Side-chain changes in a minibinder against a CheW-like domain

The surface this binder covers is a largely hydrophobic stretch of strands and loops, bordered by a helix, on a CheW-like domain-containing protein from Pseudomonadota. The 63-residue minibinder lays its third strand along that surface, with its own helix and its other strands reaching the surrounding residues. All structures here are predicted, and each verdict on binding is computed from them rather than measured.

Target sequence: MSKNAVVPTSKVGICSSELLTCRVGDQWLGLPVRHVREVVTPMQYTDMPLSADAVMGLINLRGRVITQLDVRRVIGLPPRTGSYYRVAIVETVSGEDFGLVMDAVGEVIELNPEHYEKTPKTLARVWQMVSDGVLKRDDHVLVLVDVERFITLTIADQQMQEIPALLN

Starting binder: PNPDVRTDILGENPDFTVFRVRFRFRYRGRRHRVTFPYLLPDPADLPAFIERNFRIILEVLDR

Each mutant is built on the best design so far, the incumbent, and compared with it. Changes are always in the binder, and the target's residues are marked as such.

1. Q: What does Val34Glu + Asn53Asp do to the starting design? A: It is predicted to destabilize the complex greatly. In the incumbent, Val34 on the third strand rests against target Val65, and Asn53 on the helix against target Met48. The mutant cannot be placed reliably on the target. Burying a charge beside a valine is a plausible cost, though the two changes are not separated.

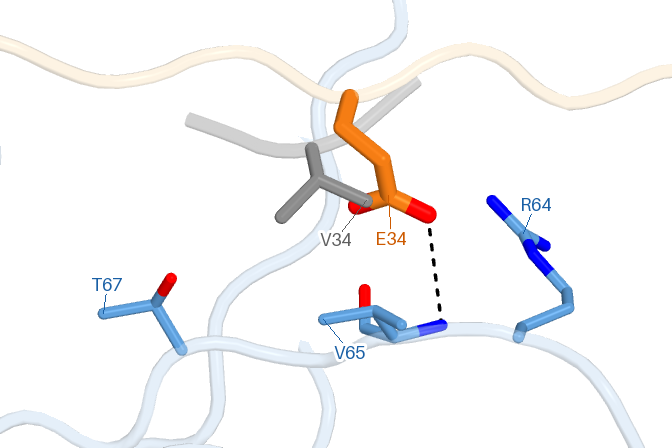
Val34Glu near target Arg64, Val65 and Thr67, with the old side chain gray, the new one orange and target residues blue. Dashes in these pictures mark polar contacts in a single prediction; the discussion ignores those that don't recur across predictions.

2. Q: How does Phe16Ser + Val34Phe + Asn53His fare? A: It is a poorer predicted binder, with no dependable binding position. Serine removes the second-strand ring that lay against target Met160, while the larger residues at 34 and 53 may crowd target Val65 and Met48.

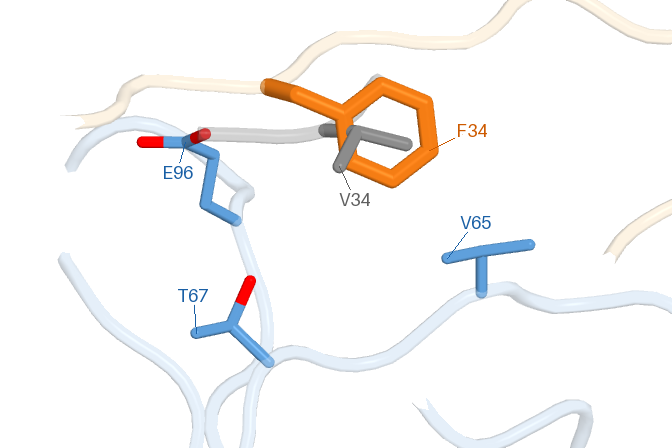
Val34Phe with target Val65, Thr67 and Glu96.

3. Q: And Asn13Val + Val34Met + Leu40Thr? A: The modelled interaction gets weaker, and the placement is again uncertain. Asn13 has no steady partner in the incumbent and Leu40 only grazes target Leu50. Suspicion therefore falls on position 34, where a compact valine may fit best against target Val65.

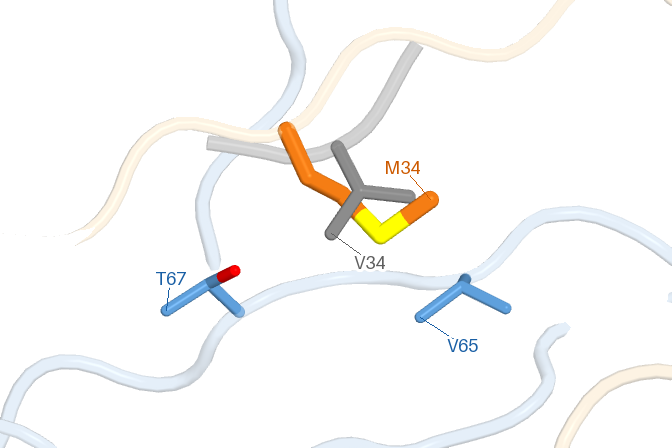
Val34Met beside target Val65 and Thr67.

4. Q: What follows from His32Phe + Arg33Met + Asn53Asp? A: Predicted binding is about the same. On the third strand, Phe32 only brushes target Gly63, as histidine did, while Met33 settles against target Ser94 and Glu96. Val60 loses its contact with target Val65. Asp53 still meets target Met48, which suggests that Val34Glu is the main liability in mutant 1.

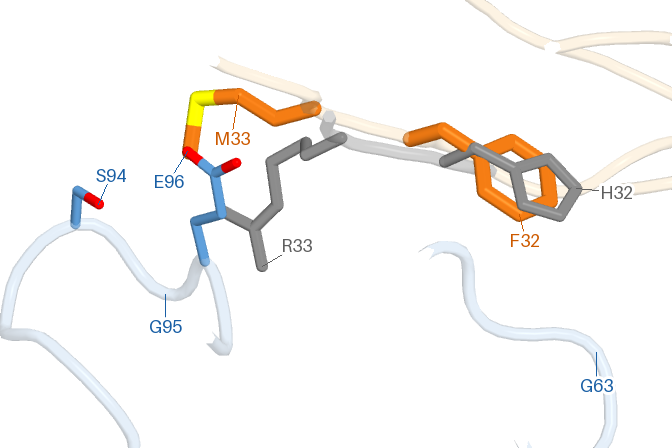
Arg33Met + His32Phe with target Gly63, Ser94, Gly95 and Glu96.

5. Q: Does Arg20Gly, on the second strand, matter? A: The modelled interaction is essentially unchanged. Arg20 leans on target Ile155 and glycine has no side chain to replace it, so that contact appears dispensable.

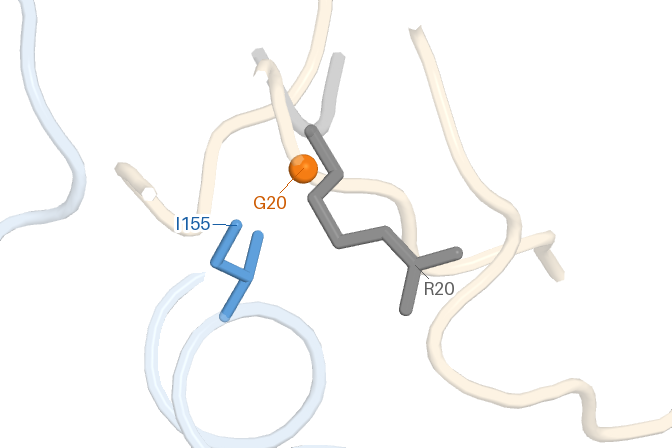
Arg20Gly beside target Ile155.

6. Q: What about Phe16Pro + Arg30Glu + Leu39Met? A: There is no clear predicted gain or loss. The binder shifts, position 16 lets go of target Met160, and position 30 loses its hydrogen bonds to the backbone of target Arg62 and Gly63. Met39 keeps the backbone hydrogen bond with target Leu50. Removing a positive charge near target Arg64 may offset the losses.

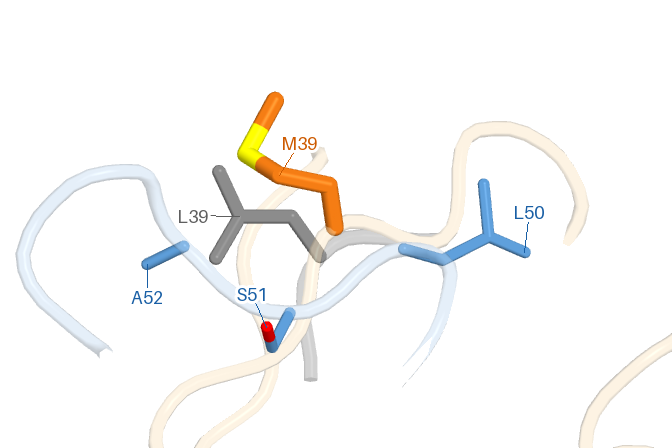
Leu39Met with target Leu50, Ser51 and Ala52, the old binder laid onto the new pose.

7. Q: What happens with Pro37Phe, on the third strand? A: It is predicted to stabilize the complex greatly. Proline touches target Ala52, Val55 and Ile155. Phenylalanine keeps the backbone hydrogen bond with target Ala52 and the packing on Val55 and Ile155, and also reaches target Leu69, Phe98 and Ile151. The ring seems to fill a hydrophobic pocket that proline only covers. This mutant becomes the incumbent.

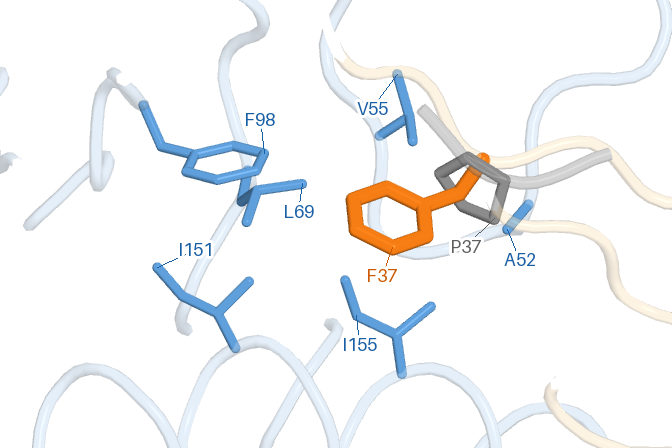
Pro37Phe among target Ala52, Val55, Leu69, Phe98, Ile151 and Ile155.

8. Q: Where does Arg22Lys + Leu39Phe + Val60Arg lead? A: To a large predicted loss, with no trustworthy placement. In the incumbent, Val60 on the helix nestles among target Thr46, Leu58, Asn60 and Val65, where a long, charged arginine probably fits badly. The other changes could also disturb the salt bridge from Arg22 to target Glu96, or the contacts of Leu39 with target Leu50 and Gln159.

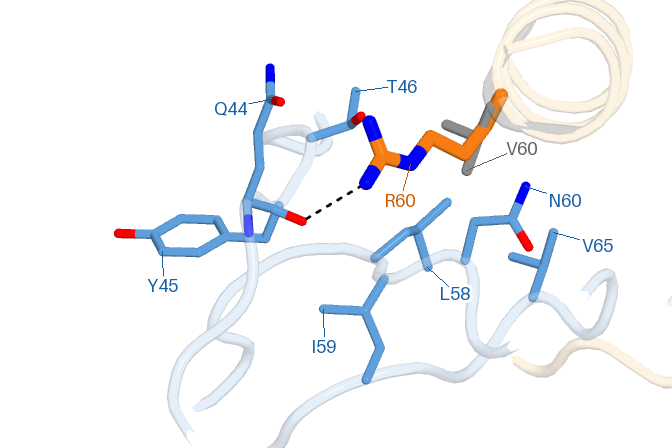
Val60Arg with target Thr46, Leu58, Asn60 and Val65.

9. Q: How does Leu10Phe + His32Asn + Asn53Asp compare? A: It is a much poorer predicted binder. Phe10, on the first strand, presses on target Thr152 and Ala156, which leucine only grazed. Asn32 makes only glancing contacts and Asp53 stays on target Met48. Arg33 loses a hydrogen bond to target Ser94 and Val18 leaves target Gln159, but the contacts do not readily explain so large a drop.

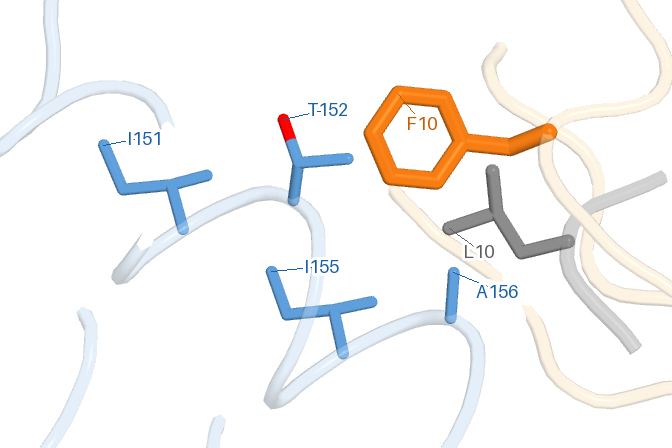
Leu10Phe near target Ile151, Thr152, Ile155 and Ala156.

10. Q: What is the effect of Ile9Lys + Phe16Ile? A: The modelled interaction gets weaker. Position 9 has no steady partner either way, while Ile16 keeps target Met160 but loses target Gln159. The lost ring is a doubtful explanation, since mutant 6 tolerates proline here in another setting, and Lys9 may act indirectly through the binder's fold.

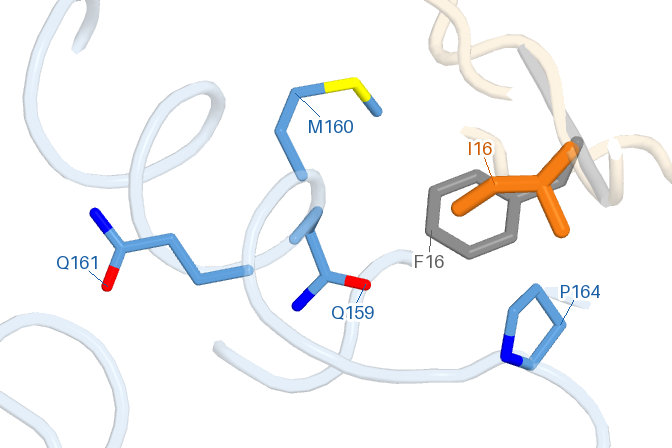
Phe16Ile with target Gln159, Met160, Gln161 and Pro164.

11. Q: What comes of Leu10Asn + Asn13Trp + Val18Trp? A: It is predicted to destabilize the complex greatly. Trp13 gains packing on target Gln159, Met160 and Ile163, but Trp18 trades the valine's hold on target Gln159 and Met160 for Ile155, and Asn10 has no steady contact. The bulky rings may unseat the binder's sheet from the target helix, or losing Leu10 may weaken the sheet itself.

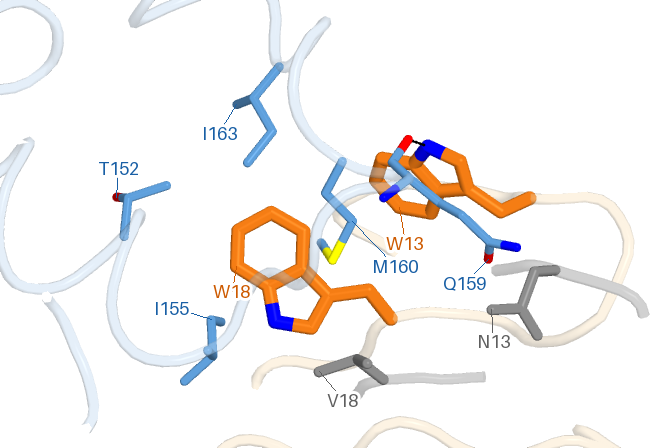
Val18Trp + Asn13Trp with target Ile155, Gln159, Met160 and Ile163.

12. Q: And Leu39Val + Arg63Gln? A: This is a better predicted binder. Val39 keeps the backbone hydrogen bond with target Leu50 and the contact with target Gln159, and adds packing on target Ala52. The terminal Gln63 still hydrogen-bonds to target Thr46. Valine's preference for strands may help, though neither change is tested alone. Both are carried forward.

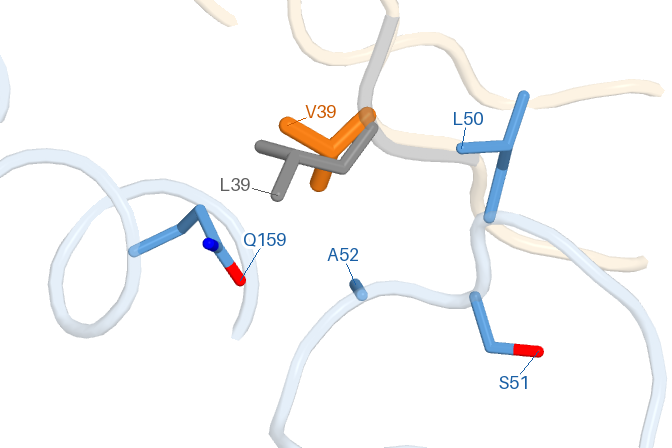
Leu39Val with target Leu50, Ser51, Ala52 and Gln159.

13. Q: How does Glu12Val + Asn13Asp + Phe37Ala fare? A: The modelled interaction gets much weaker. Ala37 retains only target Ile155, losing target Val55, Leu69 and Phe98 and the backbone hydrogen bond with Ala52. Positions 12 and 13 also leave target Met160, but in light of mutant 7 the emptied pocket is the likeliest cause.

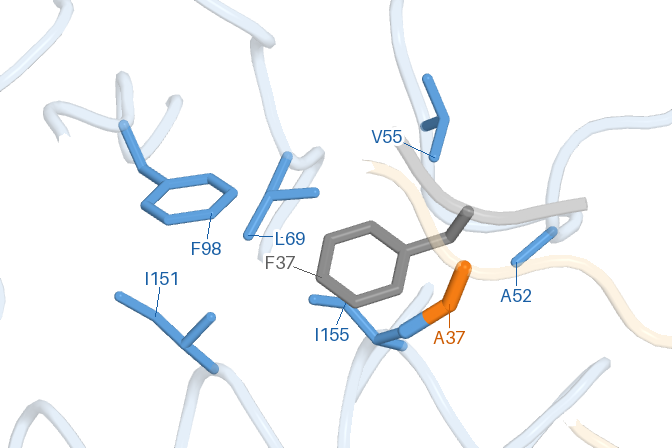
Phe37Ala among target Val55, Leu69, Phe98 and Ile155.

14. Q: What does Phe36Leu + Tyr38Leu + Phe49Ala do? A: It brings a predicted gain. Phe36 spans target Met48, Ser51, Val55, Leu58 and Thr67, of which Leu36 keeps only Leu58. Leu38 leaves target Met48, and Ala49 on the helix merely grazes target Leu50. However, Asn53 now lies against target Pro49 and hydrogen-bonds to its backbone, so trimming the rings may let the helix settle onto this target loop. All three changes pass into the incumbent.

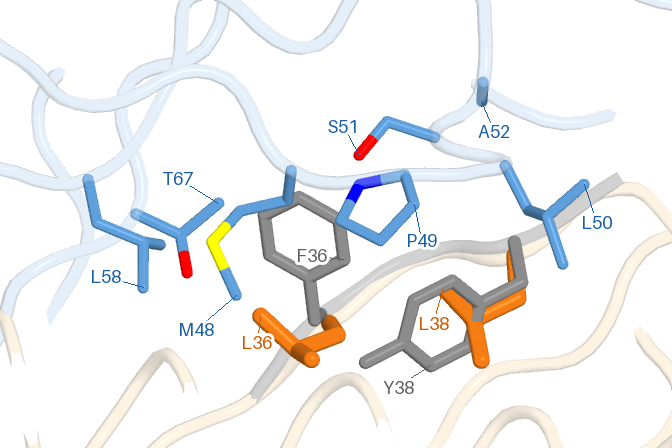
Phe36Leu + Tyr38Leu with target Met48, Pro49, Leu50, Leu58 and Thr67.

15. Q: What about Glu12Tyr + Leu61Phe + Gln63Met? A: It is predicted to destabilize the complex. Tyr12 and Phe61 gain backbone hydrogen bonds to target Gln161 and Asn60, respectively, and Arg20 gains salt bridges. Against that, Met63 loses the hydrogen bond to target Thr46, and Phe16 comes away from target Gln159 and Met160. The lost packing on the target helix may outweigh the new polar contacts.

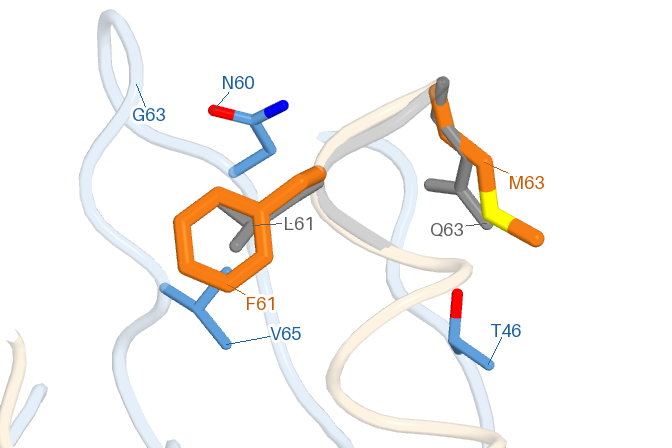
Leu61Phe + Gln63Met with target Thr46, Asn60, Gly63 and Val65.

16. Q: What happens with Gln63Tyr alone? A: Predicted binding holds about level. Tyrosine gives up the hydrogen bond to target Thr46 and only skims that residue and target Asn60. The bond thus seems to matter little, and probably does not account for mutant 15.

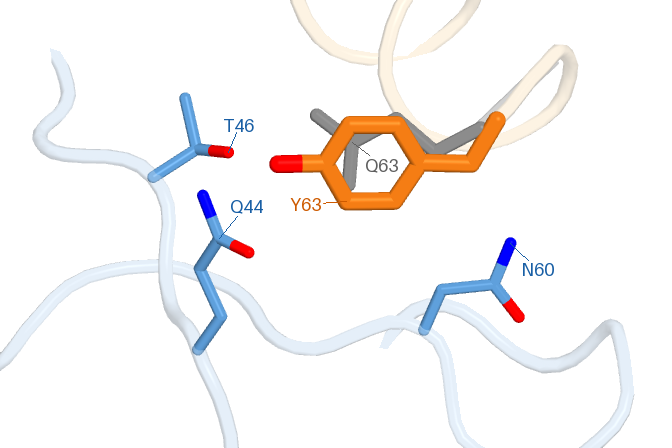
Gln63Tyr near target Gln44, Thr46 and Asn60.

17. Q: Where does Glu12Ala + Phe37Pro + Ile56Arg lead? A: To a predicted loss. Proline keeps the backbone hydrogen bond with target Ala52 but cannot reach target Leu69 or Phe98, and Ala12 loses a faint touch on target Met160. Arg56 keeps target Met48 and Pro49 and adds target Thr46 and a hydrogen bond to the backbone of Asp47, apparently too little to make up for the vacated pocket.

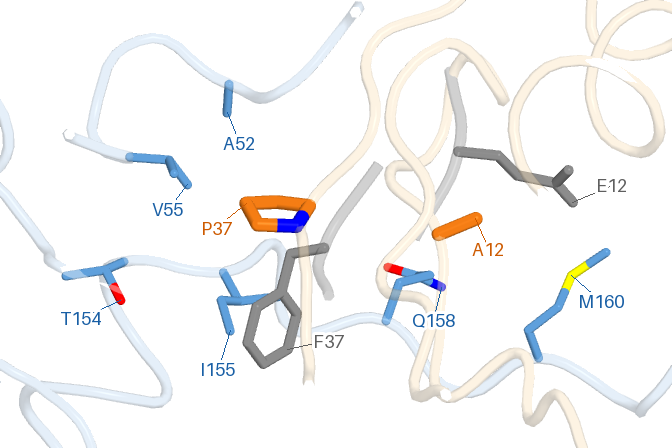
Phe37Pro + Glu12Ala with target Ala52, Val55, Ile155 and Met160, the old binder laid onto the new pose.

18. Q: Does Asn53Gly, in the helix, matter? A: The modelled interaction stays much as it is. Glycine loses the packing and hydrogen bond at target Pro49 and hardly reaches target Met48. Meanwhile Leu36, Ile57 and Val60 pick up target Met48, Val65 and Leu58, respectively, perhaps in compensation. The Asn53 contacts alone are therefore unlikely to explain mutant 14.

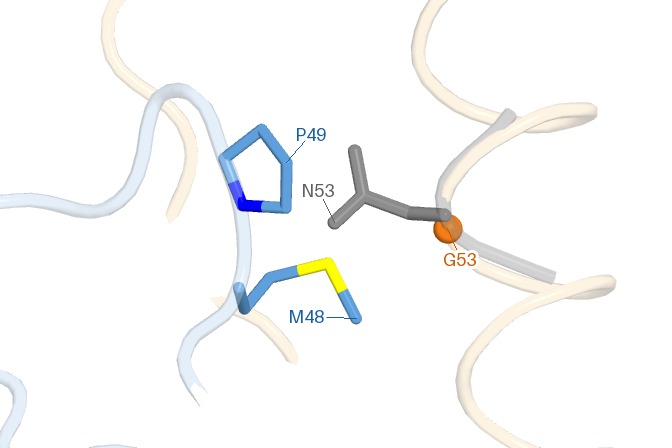
Asn53Gly beside target Met48 and Pro49.

The best design overall is mutant 14, a far better predicted binder than the start, with a confidently modelled interface. It carries Phe36Leu + Pro37Phe + Tyr38Leu + Leu39Val + Phe49Ala + Arg63Gln.

Final binder: PNPDVRTDILGENPDFTVFRVRFRFRYRGRRHRVTLFLVLPDPADLPAAIERNFRIILEVLDQ

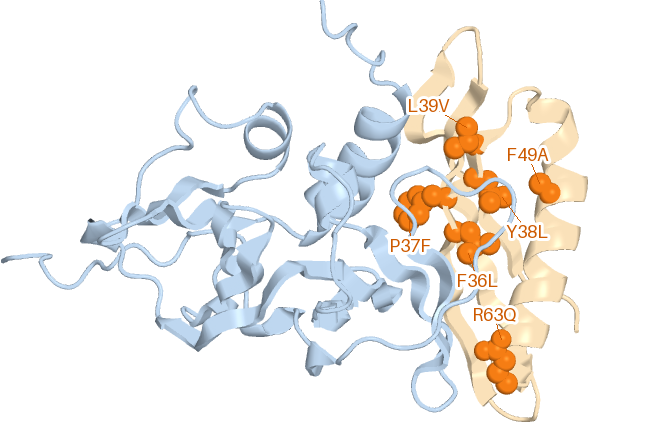
The whole final complex, with the target pale blue, the binder pale orange and the side chains that differ from the start as orange spheres.

What, then, does this target want from a binder? Above all, the predictions favor a large hydrophobic ring at binder position 37, reaching target Val55, Leu69, Phe98 and Ile155 from a strand held by backbone hydrogen bonds to target Leu50, Ala52 and Thr67. Around that anchor, judging from combined changes, they favor modest nonpolar side chains: valine at 34 against target Val65, valine at 39 and 60, leucine at 36 and 38, and alanine at 49. Binder Phe16 and Val18 cover the target helix at Gln159 and Met160, and Arg22 pairs with target Glu96.

Binder positions 20, 53 and 63 appear more forgiving. The predictions argue against a small residue at 37 and, less directly, against charge or extra bulk at 34 and 60, replacing Leu10, and crowding the target helix with tryptophans. Added contacts do not by themselves improve predicted binding, and extra bulk is clearly favored only in the pocket at 37.